Target, the SKP1 component POZ domain-containing protein from Trypanosomatidae (possibly a single domain of it): MADEGAIDIRLVLKGPNGEFKVDRDLYIIVHCDDGKYIEVSKNYIKQCPFIEEAEGEIPEFGYPAAVLEHLIRWAVHYGVDGHAASQLTRPCIYRDFSYVVTDKWDNDFFNQRLCSPLNQKHYLLTMTAAEQFGMQGLLDFMCIGLGCKLRGKDDNGIIHEVMGLDKEMEITSEDLAEVSRDYPWFDDAVKATTKK

Starting design, an 89-residue minibinder with four helices: RYPSAYSEVMEEFAELLEKRPDVVKKVFKRLASKIGDKGEEIVEKAFEEYEEEKEEEDEELDEEEKKKKALKVLLGIFFQLARLFRRRR

Predicted complex (target, then binder):
């Protein structure tokens, strides 16, 4: 079927005079928060609310290039509000994402794009961008995925795979005690909500 | 300090929490809703306490202290939500 890896975006370099070698009739240029510049096909404008038809550039996207790519791949495939994943808003009871979401494209996107070793550190930022740009289907999808991750991880797995912190960093009992001391009401609220 | 490239991304998210707590709160409320209706109330309360605390002490913290505080909030939220997800049947 369609090549799911083939979207019309590309890293571009800023020339010495601040110019870009980009066909401005066909592409816009997105300035990403990690200093990268991405040309994006204007064909995606209707599918991507974060790409407005204005002046051929987005001078401050506010997120890294990897986040932009995730948003575009989702929007091209499902549209901004698309995907029956909203039917999976029920409480997540599984550790394995494939038990909750069986679609092949969905599982490939989750496992090979969002959670790949190179991109997993951007998971939370991608969720934030989805909310900011009104991509509720993507947000729900990622919330379900994160729920599975949180359910299936010990505390160090959460640190490394969810928060994207250095894998040499370990959470200790002292770290947990510090959090509990600083935010004691959080424990009380959790207990109150789980009792019934 | 955390010298790896991965910790830089978490610092960017911590800055986002400082700049746009409204957006970050909506994300966590949506995540918590997958536990049930009570999950959203937990996140609402956590952010109310965070905002009150921020208003009280704020202006004298330097940027690194603010990032540390934001990271502690994220850690607290994630571990408490993880406890709820782990208990979910």

The site was largely helical. Binder helix 1 lay against target Lys121, Leu124 and Leu125, while helix 2 ran from target Glu131 to Asp140, Cys143 and the loop at Cys92. Helix 3 rested on target Trp185 and Phe186, and helix 4 covered a mostly nonpolar surface that included target Leu150, Ile158, Val162 and Met163.

Every structure and every statement about binding here came from computational prediction, not from measurement. Each mutant was built on the baseline, the best design up to that point, and compared with it. Mutations always refer to the binder.

The mutant p.Phe13Ala + p.Ala82Lys ranked far worse than the starting design. No reliable pose emerged, so only the old contacts offered clues. Phe13 in helix 1 had packed against target Leu124 and Leu125, and Ala82 in helix 4 against target Leu150. Removing a ring from one nonpolar contact and forcing a long, charged side chain into another could each have been costly.

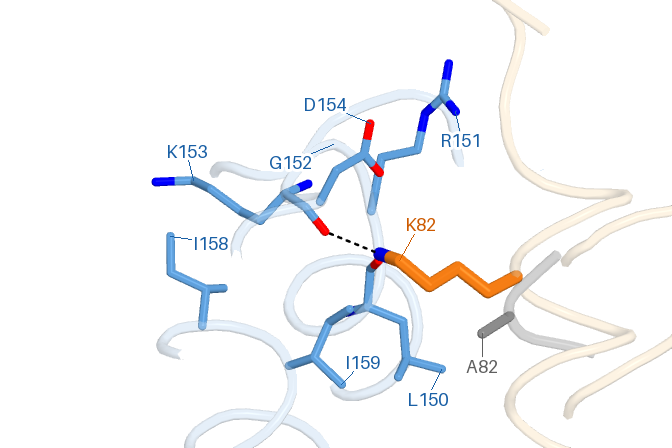
The p.Ala82Lys site near target Leu150, Ile158 and Ile159, with the old side chain in gray, the new one in orange and target residues in blue. In every panel, a dashed line is a polar contact in that particular model; a bond that most other predictions lack is treated as absent in the text.

The pair p.Arg1Ser + p.Lys34Tyr was predicted to strengthen binding and became the baseline. Position 1 made no lasting contact with either side chain, so position 34 in helix 2 was the likelier cause. Lys34 had formed a salt bridge with target Asp140, packed on Cys143 and Ile144, and made a backbone hydrogen bond with Cys92. Tyrosine replaced the salt bridge with a hydrogen bond, kept the rest and extended its packing to target Thr89 and Arg90. A neutral ring may have suited a spot with both nonpolar surface and a nearby arginine. Binder Ser33 also gained a hydrogen bond to target Arg90.

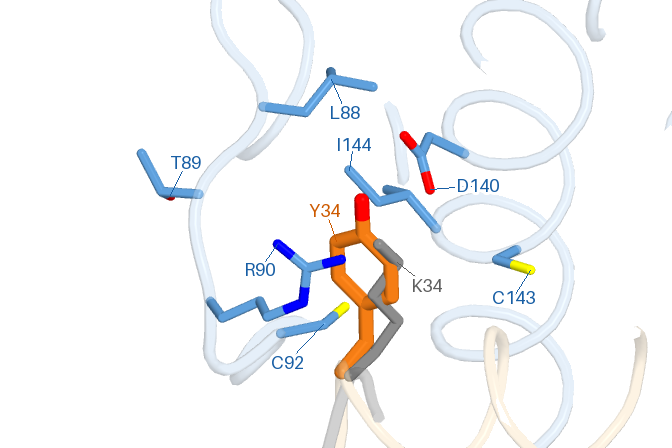
The p.Lys34Tyr site with target Thr89, Arg90, Cys92, Asp140, Cys143 and Ile144.

Predicted binding was far weaker for p.Arg30Gln + p.Ser33Pro + p.Phe78Met + p.Leu81Met, which could not be placed on the target with confidence. Glutamine could not reproduce the salt bridge from Arg30 to target Asp140, and proline, lacking a backbone NH, may have distorted helix 2. In helix 4, Phe78 had packed on target Leu124, Val162 and Met163, and Leu81 on target Phe186. The loss could not be assigned to any one mutation.

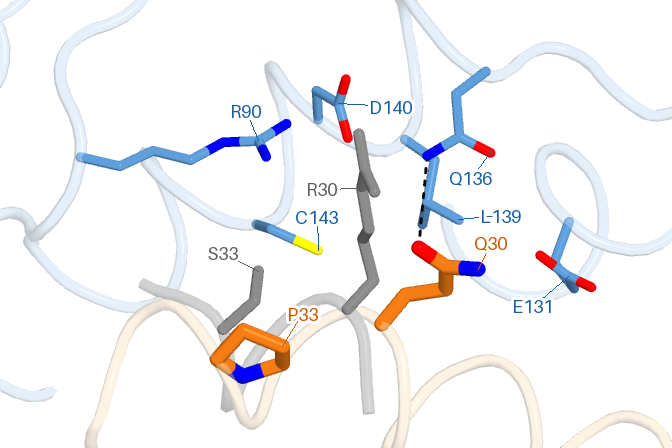
The p.Arg30Gln and p.Ser33Pro sites with target Arg90, Leu139, Asp140 and Cys143.

With p.Arg30Ala + p.Glu53Ala + p.Lys72Phe + p.Phe79Tyr, the design ranked far worse and its pose shifted. Ala30 lost the salt bridge to target Asp140, Phe72 lost those to target Glu178 and Asp182, and Ala53 no longer reached target Trp185. Phe79 had nestled among target Asp155, Ile158, Ile159 and Leu176, whereas Tyr79 only grazed Asp155. That largely nonpolar pocket may have had no room for a hydroxyl, although the missing salt bridges were an equally plausible cause.

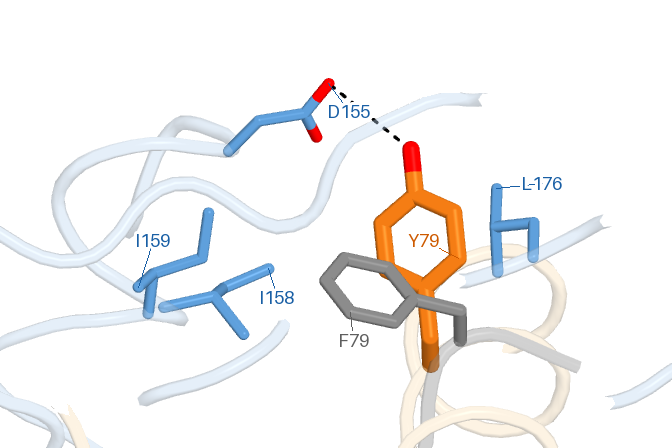
The p.Phe79Tyr site with target Asp155, Ile158, Ile159 and Leu176.

The mutant p.Tyr50Arg + p.Arg83Ala ranked about level with the baseline and was not kept. Arg50 in helix 3 lay against target Trp185 as the tyrosine had, a contact that an arginine's long chain and flat tip can readily make. Arg83 in helix 4 had been only marginally in contact with target Asp187 in this baseline, so alanine probably gave up little.

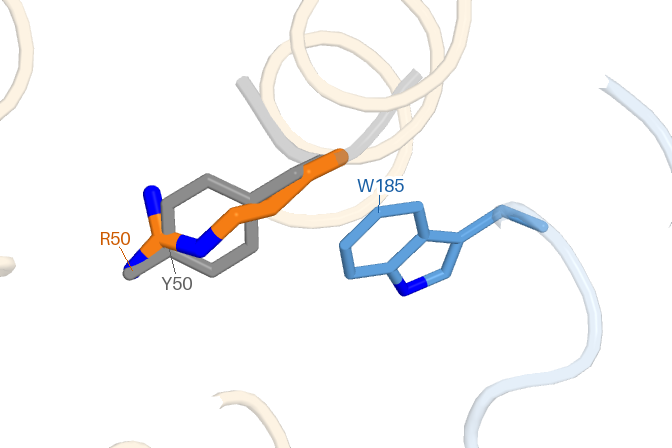
The p.Tyr50Arg site beside target Trp185.

Combining p.Val9Ser + p.Val27Ile + p.Tyr34Gln + p.Glu53Lys was predicted to destabilize the complex. Gln34 made a hydrogen bond to the backbone of target Cys143 but lost the tyrosine's broad packing and its bonds to Cys92 and Asp140. Ser9 gained hydrogen bonds to target Lys121 and His122, Ile27 added packing on target Thr128, and Lys53 left target Trp185 for the backbone of Asp182. The new polar contacts apparently did not repay the lost packing.

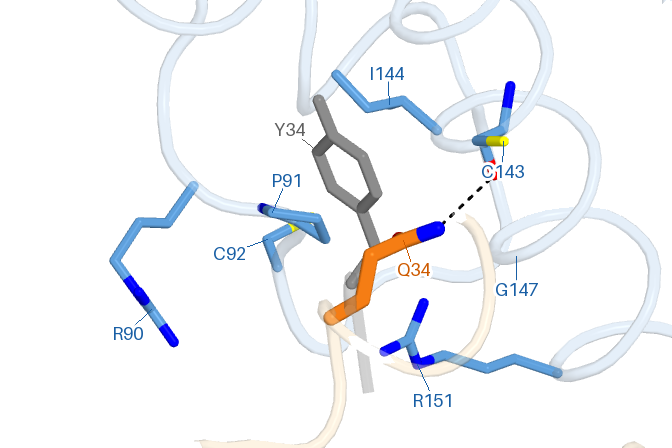
The p.Tyr34Gln site with target Arg90, Cys92, Cys143 and Ile144.

The mutant p.Leu31Lys + p.Lys38Pro + p.Glu49Asp + p.Phe79Trp ranked far worse, with no dependable model of the complex. Lys31 put a charge where leucine had packed on target Cys143 and Leu146, and tryptophan may have been too large for the Phe79 pocket at target Ile158 and Ile159. The other mutations altered a loop residue that had touched target Thr193 and shortened a side chain that had rested on target Trp185.

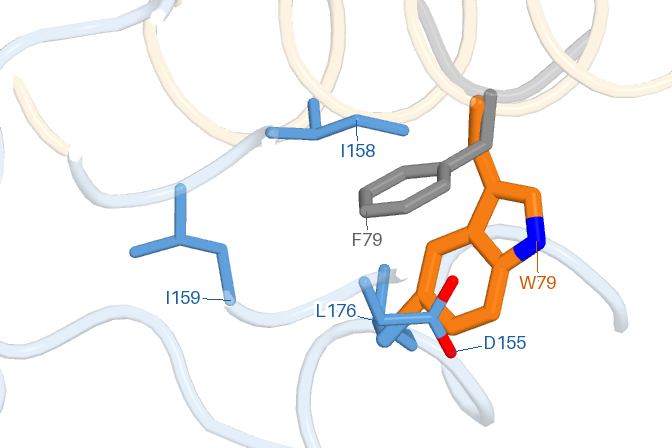
The p.Phe79Trp site with target Asp155, Ile158, Ile159 and Leu176.

Predicted binding was weaker for p.Phe78Met + p.Leu81Tyr, both in helix 4. Phe78 had bridged target Leu124, Val162 and Met163, but methionine only brushed Leu150 and Val162. Tyr81 lost the leucine's contact with target Phe186, and neighbouring Ala82 came away from target Leu150. This face of the helix seemed to need a close fit in shape as well as hydrophobicity.

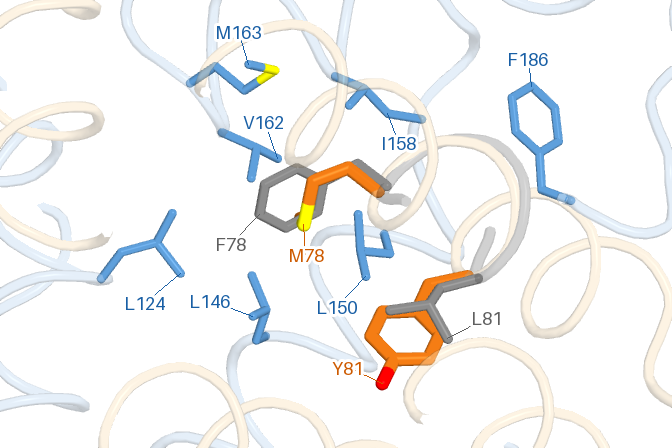
The p.Phe78Met and p.Leu81Tyr sites with target Leu124, Leu150, Val162, Met163 and Phe186.

The combination p.Tyr6Phe + p.Met10Arg + p.Val23Ala + p.Val27Asn was predicted to weaken binding greatly. In helix 1, Phe6 moved from target Lys121, Gly164 and Leu165 to Asp175 and Val179, and Arg10 gave up packing on target Met163 while bonding to the Gly164 backbone. In helix 2, Ala23 hardly reached target Glu131, and Asn27 lost Glu131 while bonding to the backbone of target Met127. Binder Val9 and Phe13 also lost target Leu125, suggesting that the smaller or more polar side chains had loosened the nonpolar packing.

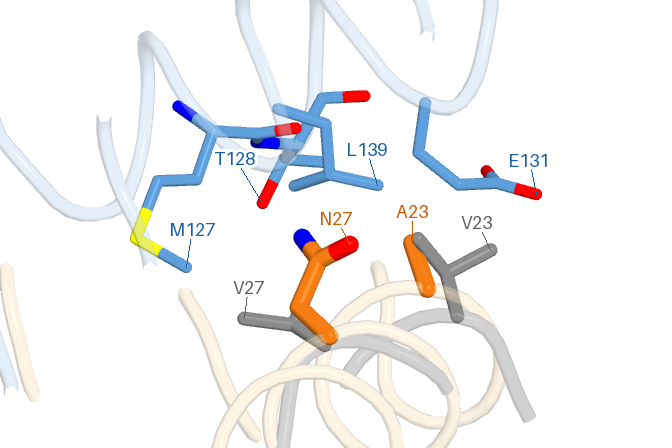
The p.Val27Asn and p.Val23Ala sites with target Met127, Thr128, Glu131 and Leu139.

The helix 1 pair p.Tyr6Asp + p.Glu12Leu left predicted binding essentially unchanged and was not carried forward. Asp6 lost the tyrosine's packing and sat near the like charge of target Asp166. Leu12 packed against target Pro64 and Leu125, which the glutamate had scarcely reached. A loss and a gain may have cancelled, or neither position mattered much.

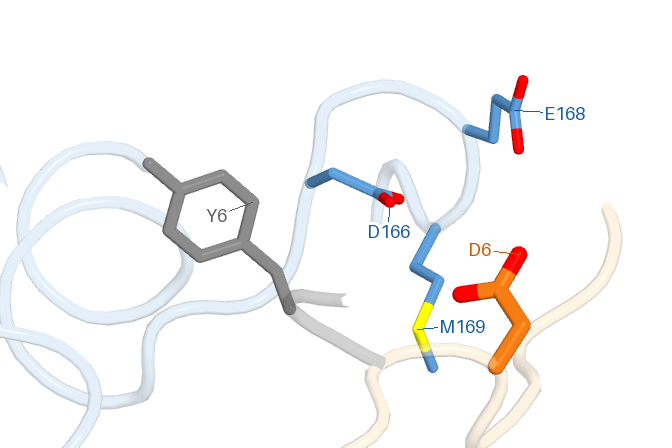
The p.Tyr6Asp site with target Asp166, Glu168 and Met169, with the old binder laid onto the new pose.

The mutant p.Arg30Glu + p.Phe78Leu ranked worse. Reversing the charge at position 30 produced a salt bridge with target Arg90 and a hydrogen bond to Gln136, but placed an acid beside Asp140, the arginine's former partner. Leu78 kept target Met163 and lost Leu124 and Val162. Like methionine, leucine appeared to cover less of this surface than the ring, though its effect could not be separated from the charge reversal.

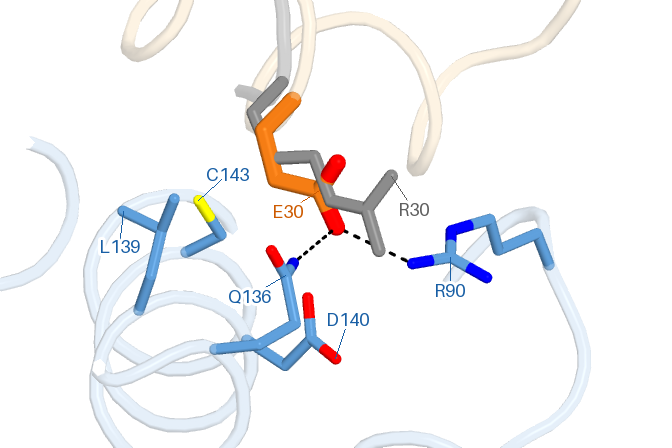
The p.Arg30Glu site with target Arg90, Gln136, Leu139, Asp140 and Cys143.

For p.Val27Arg + p.Leu75Pro, predicted binding was much weaker. Arg27 gained a salt bridge with target Glu131 and a hydrogen bond to Thr128, yet binder Phe13, Leu16 and Lys26 lost contacts nearby. Pro75 kept target Met163 but lost Ile171. A proline within helix 4 probably disturbed its backbone, and the long arginine may also have crowded its neighbours.

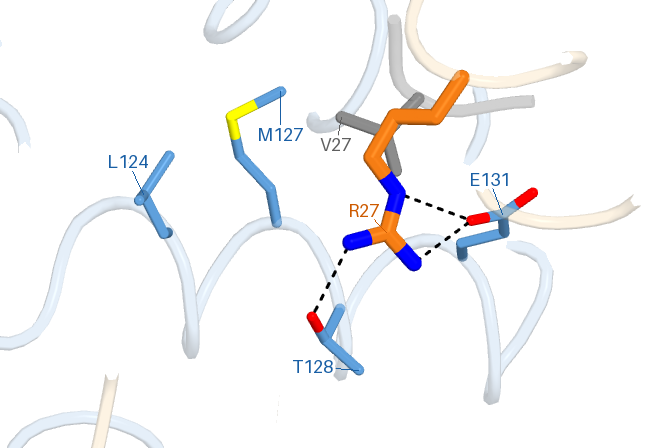
The p.Val27Arg site with target Leu124, Met127, Thr128 and Glu131.

The pair p.Ser33Pro + p.Gln80Leu was predicted to destabilize the complex severely. Pro33 lost the serine's hydrogen bond to target Arg90 and stayed only loosely near that loop. In helix 4, Leu80 packed on target Trp185 and Phe186, where glutamine had touched Phe186 and Asp187. These modest contact changes did not explain so large a drop. Strain from a proline in helix 2 was a reasonable suspect, but the leucine was not ruled out.

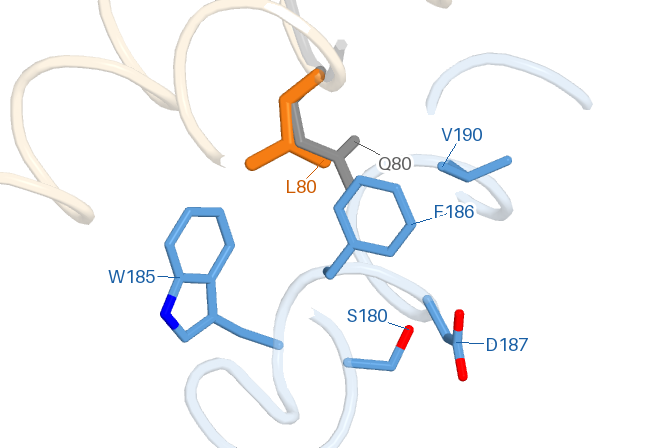
The p.Gln80Leu site with target Trp185, Phe186, Asp187 and Val190.

The mutant p.Tyr34Leu + p.Val73Met ranked about the same as the baseline and was set aside. Leu34 packed on target Leu88 and Cys143 without the tyrosine's hydrogen bonds, and binder Ser33 lost target Arg90. Met73 in helix 4 kept target Tyr183 but lost Trp185. Since leucine was tolerated here and the mutant carrying glutamine had fared worse, nonpolar bulk at position 34 may have mattered more than those hydrogen bonds.

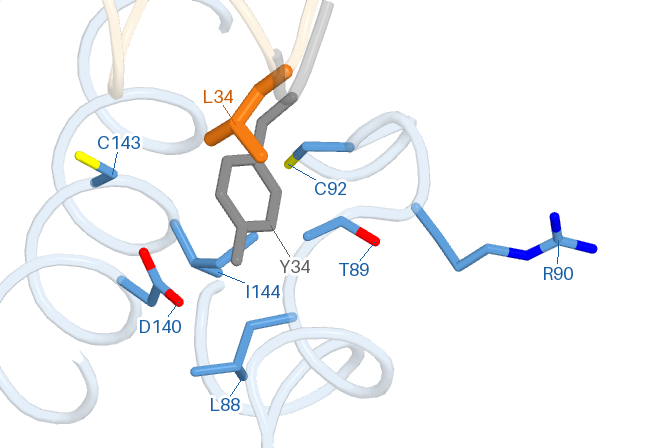
The p.Tyr34Leu site with target Leu88, Arg90, Asp140 and Cys143.

The combination p.Leu31Phe + p.Tyr34Ser + p.Tyr50Met + p.Val73Ile ranked far worse. Ser34 retained only faint contact with the target loop from Arg90 to Cys92, which again suggested a need for bulk. Phe31 kept target Cys143 and Leu146 and reached Gly147 and Leu150, but binder Phe85 lost its backbone hydrogen bond to target Arg151, so the larger ring may have crowded helix 4. Met50 stayed on target Trp185, while Ile73 kept only target Tyr183.

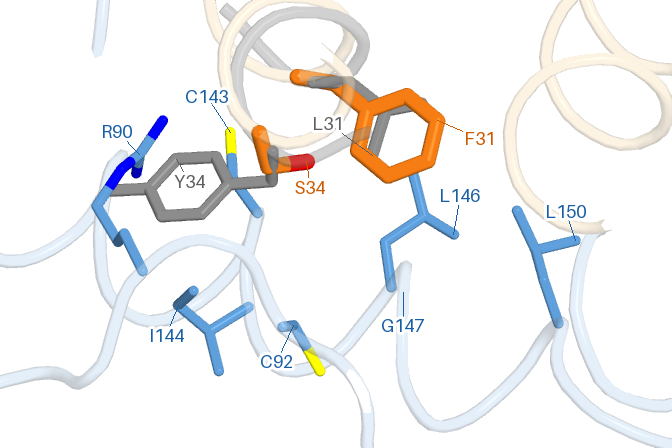
The p.Tyr34Ser and p.Leu31Phe sites with target Arg90, Cys92, Cys143, Leu146 and Leu150.

The pair p.Ala46Leu + p.Gln80Met was predicted to stabilize the complex and became the baseline. Leu46 in helix 3 met the same target rings as the alanine, Trp185 and Phe186, presumably filling the space against them more fully. Met80 exchanged the glutamine's contacts with target Phe186 and Asp187 for packing on Val190. Both mutations added nonpolar surface against one target helix, and neither was tested alone.

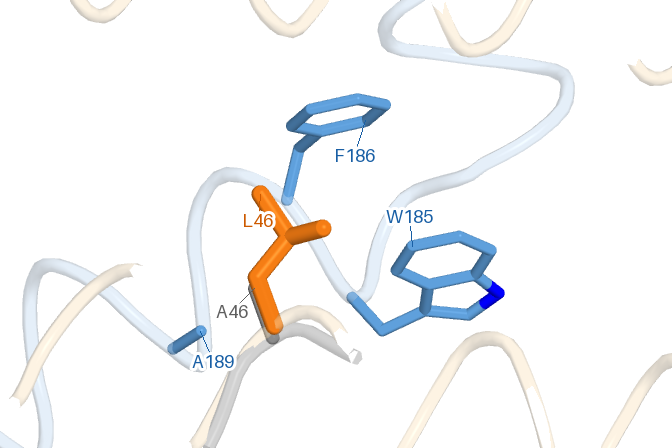
The p.Ala46Leu site with target Trp185, Phe186 and Ala189.

Predicted binding was stronger for p.Glu12Ile + p.Val23His + p.Phe85Asp + p.Arg89Gln, which became the baseline in turn. Ile12 packed on target Lys121 and Leu125, more firmly than the glutamate had met this region. His23 turned the valine's packing on target Glu131 into a hydrogen bond and also reached Gln132. Asp85, near the end of helix 4, traded packing on target Gly147 and Leu150 and a backbone bond to Arg151 for a salt bridge with that arginine. Gln89 remained marginal but removed a positive charge near the same residue. The pose also shifted, with binder Glu8 gaining a salt bridge to target Lys121 and Leu46 losing target Phe186, so no single mutation could be credited.

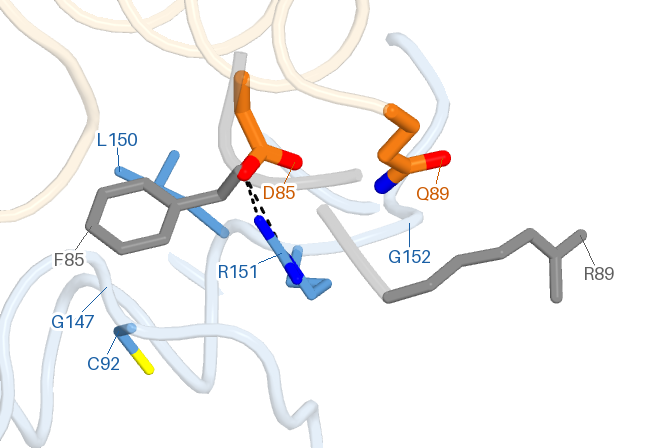
The p.Phe85Asp and p.Arg89Gln sites with target Gly147, Leu150 and Arg151.

This design was the best overall. It ranked far better than the start, had a confidently predicted interface and carried p.Arg1Ser + p.Glu12Ile + p.Val23His + p.Lys34Tyr + p.Ala46Leu + p.Gln80Met + p.Phe85Asp + p.Arg89Gln.

Final sequence: SYPSAYSEVMEIFAELLEKRPDHVKKVFKRLASYIGDKGEEIVEKLFEEYEEEKEEEDEELDEEEKKKKALKVLLGIFFMLARLDRRRQ

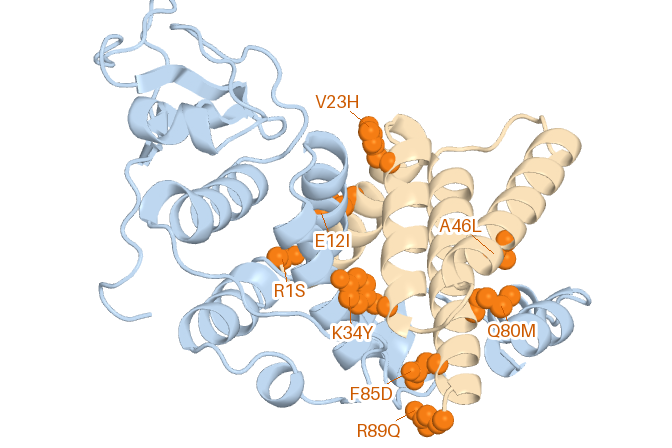
The whole final complex, with the target in pale blue, the binder in pale orange and the side chains that differ from the start as orange spheres.

Although the mutations always came in groups, the predictions consistently favored a well-fitted nonpolar core. In helix 4, that meant Phe78 against target Val162 and Met163, Phe79 against Ile158 and Ile159, Leu75 against Met163, and a small residue at 82. In helices 1 and 2, it meant Phe13 on target Leu124, Val27 on Met127, Leu31 on Cys143 and Leu146, and tyrosine or leucine at 34 beside Cys143. Leu46 and Met80 were favored together near target Trp185 and Phe186.

Around that core, the predictions favored polar groups matched to the target: Arg30 with Asp140, Lys72 with Glu178 and, as part of one combination with Ile12, His23 with Glu131 and Asp85 with Arg151. Binder positions 6, 50 and 83 appeared more forgiving. The changes to avoid, on the same predictions, were prolines within helices, any tested replacement of Arg30, Phe78 or Phe79, small or polar nonaromatic residues such as serine and glutamine at 34, and charges in the nonpolar core, even where a new hydrogen bond or salt bridge formed.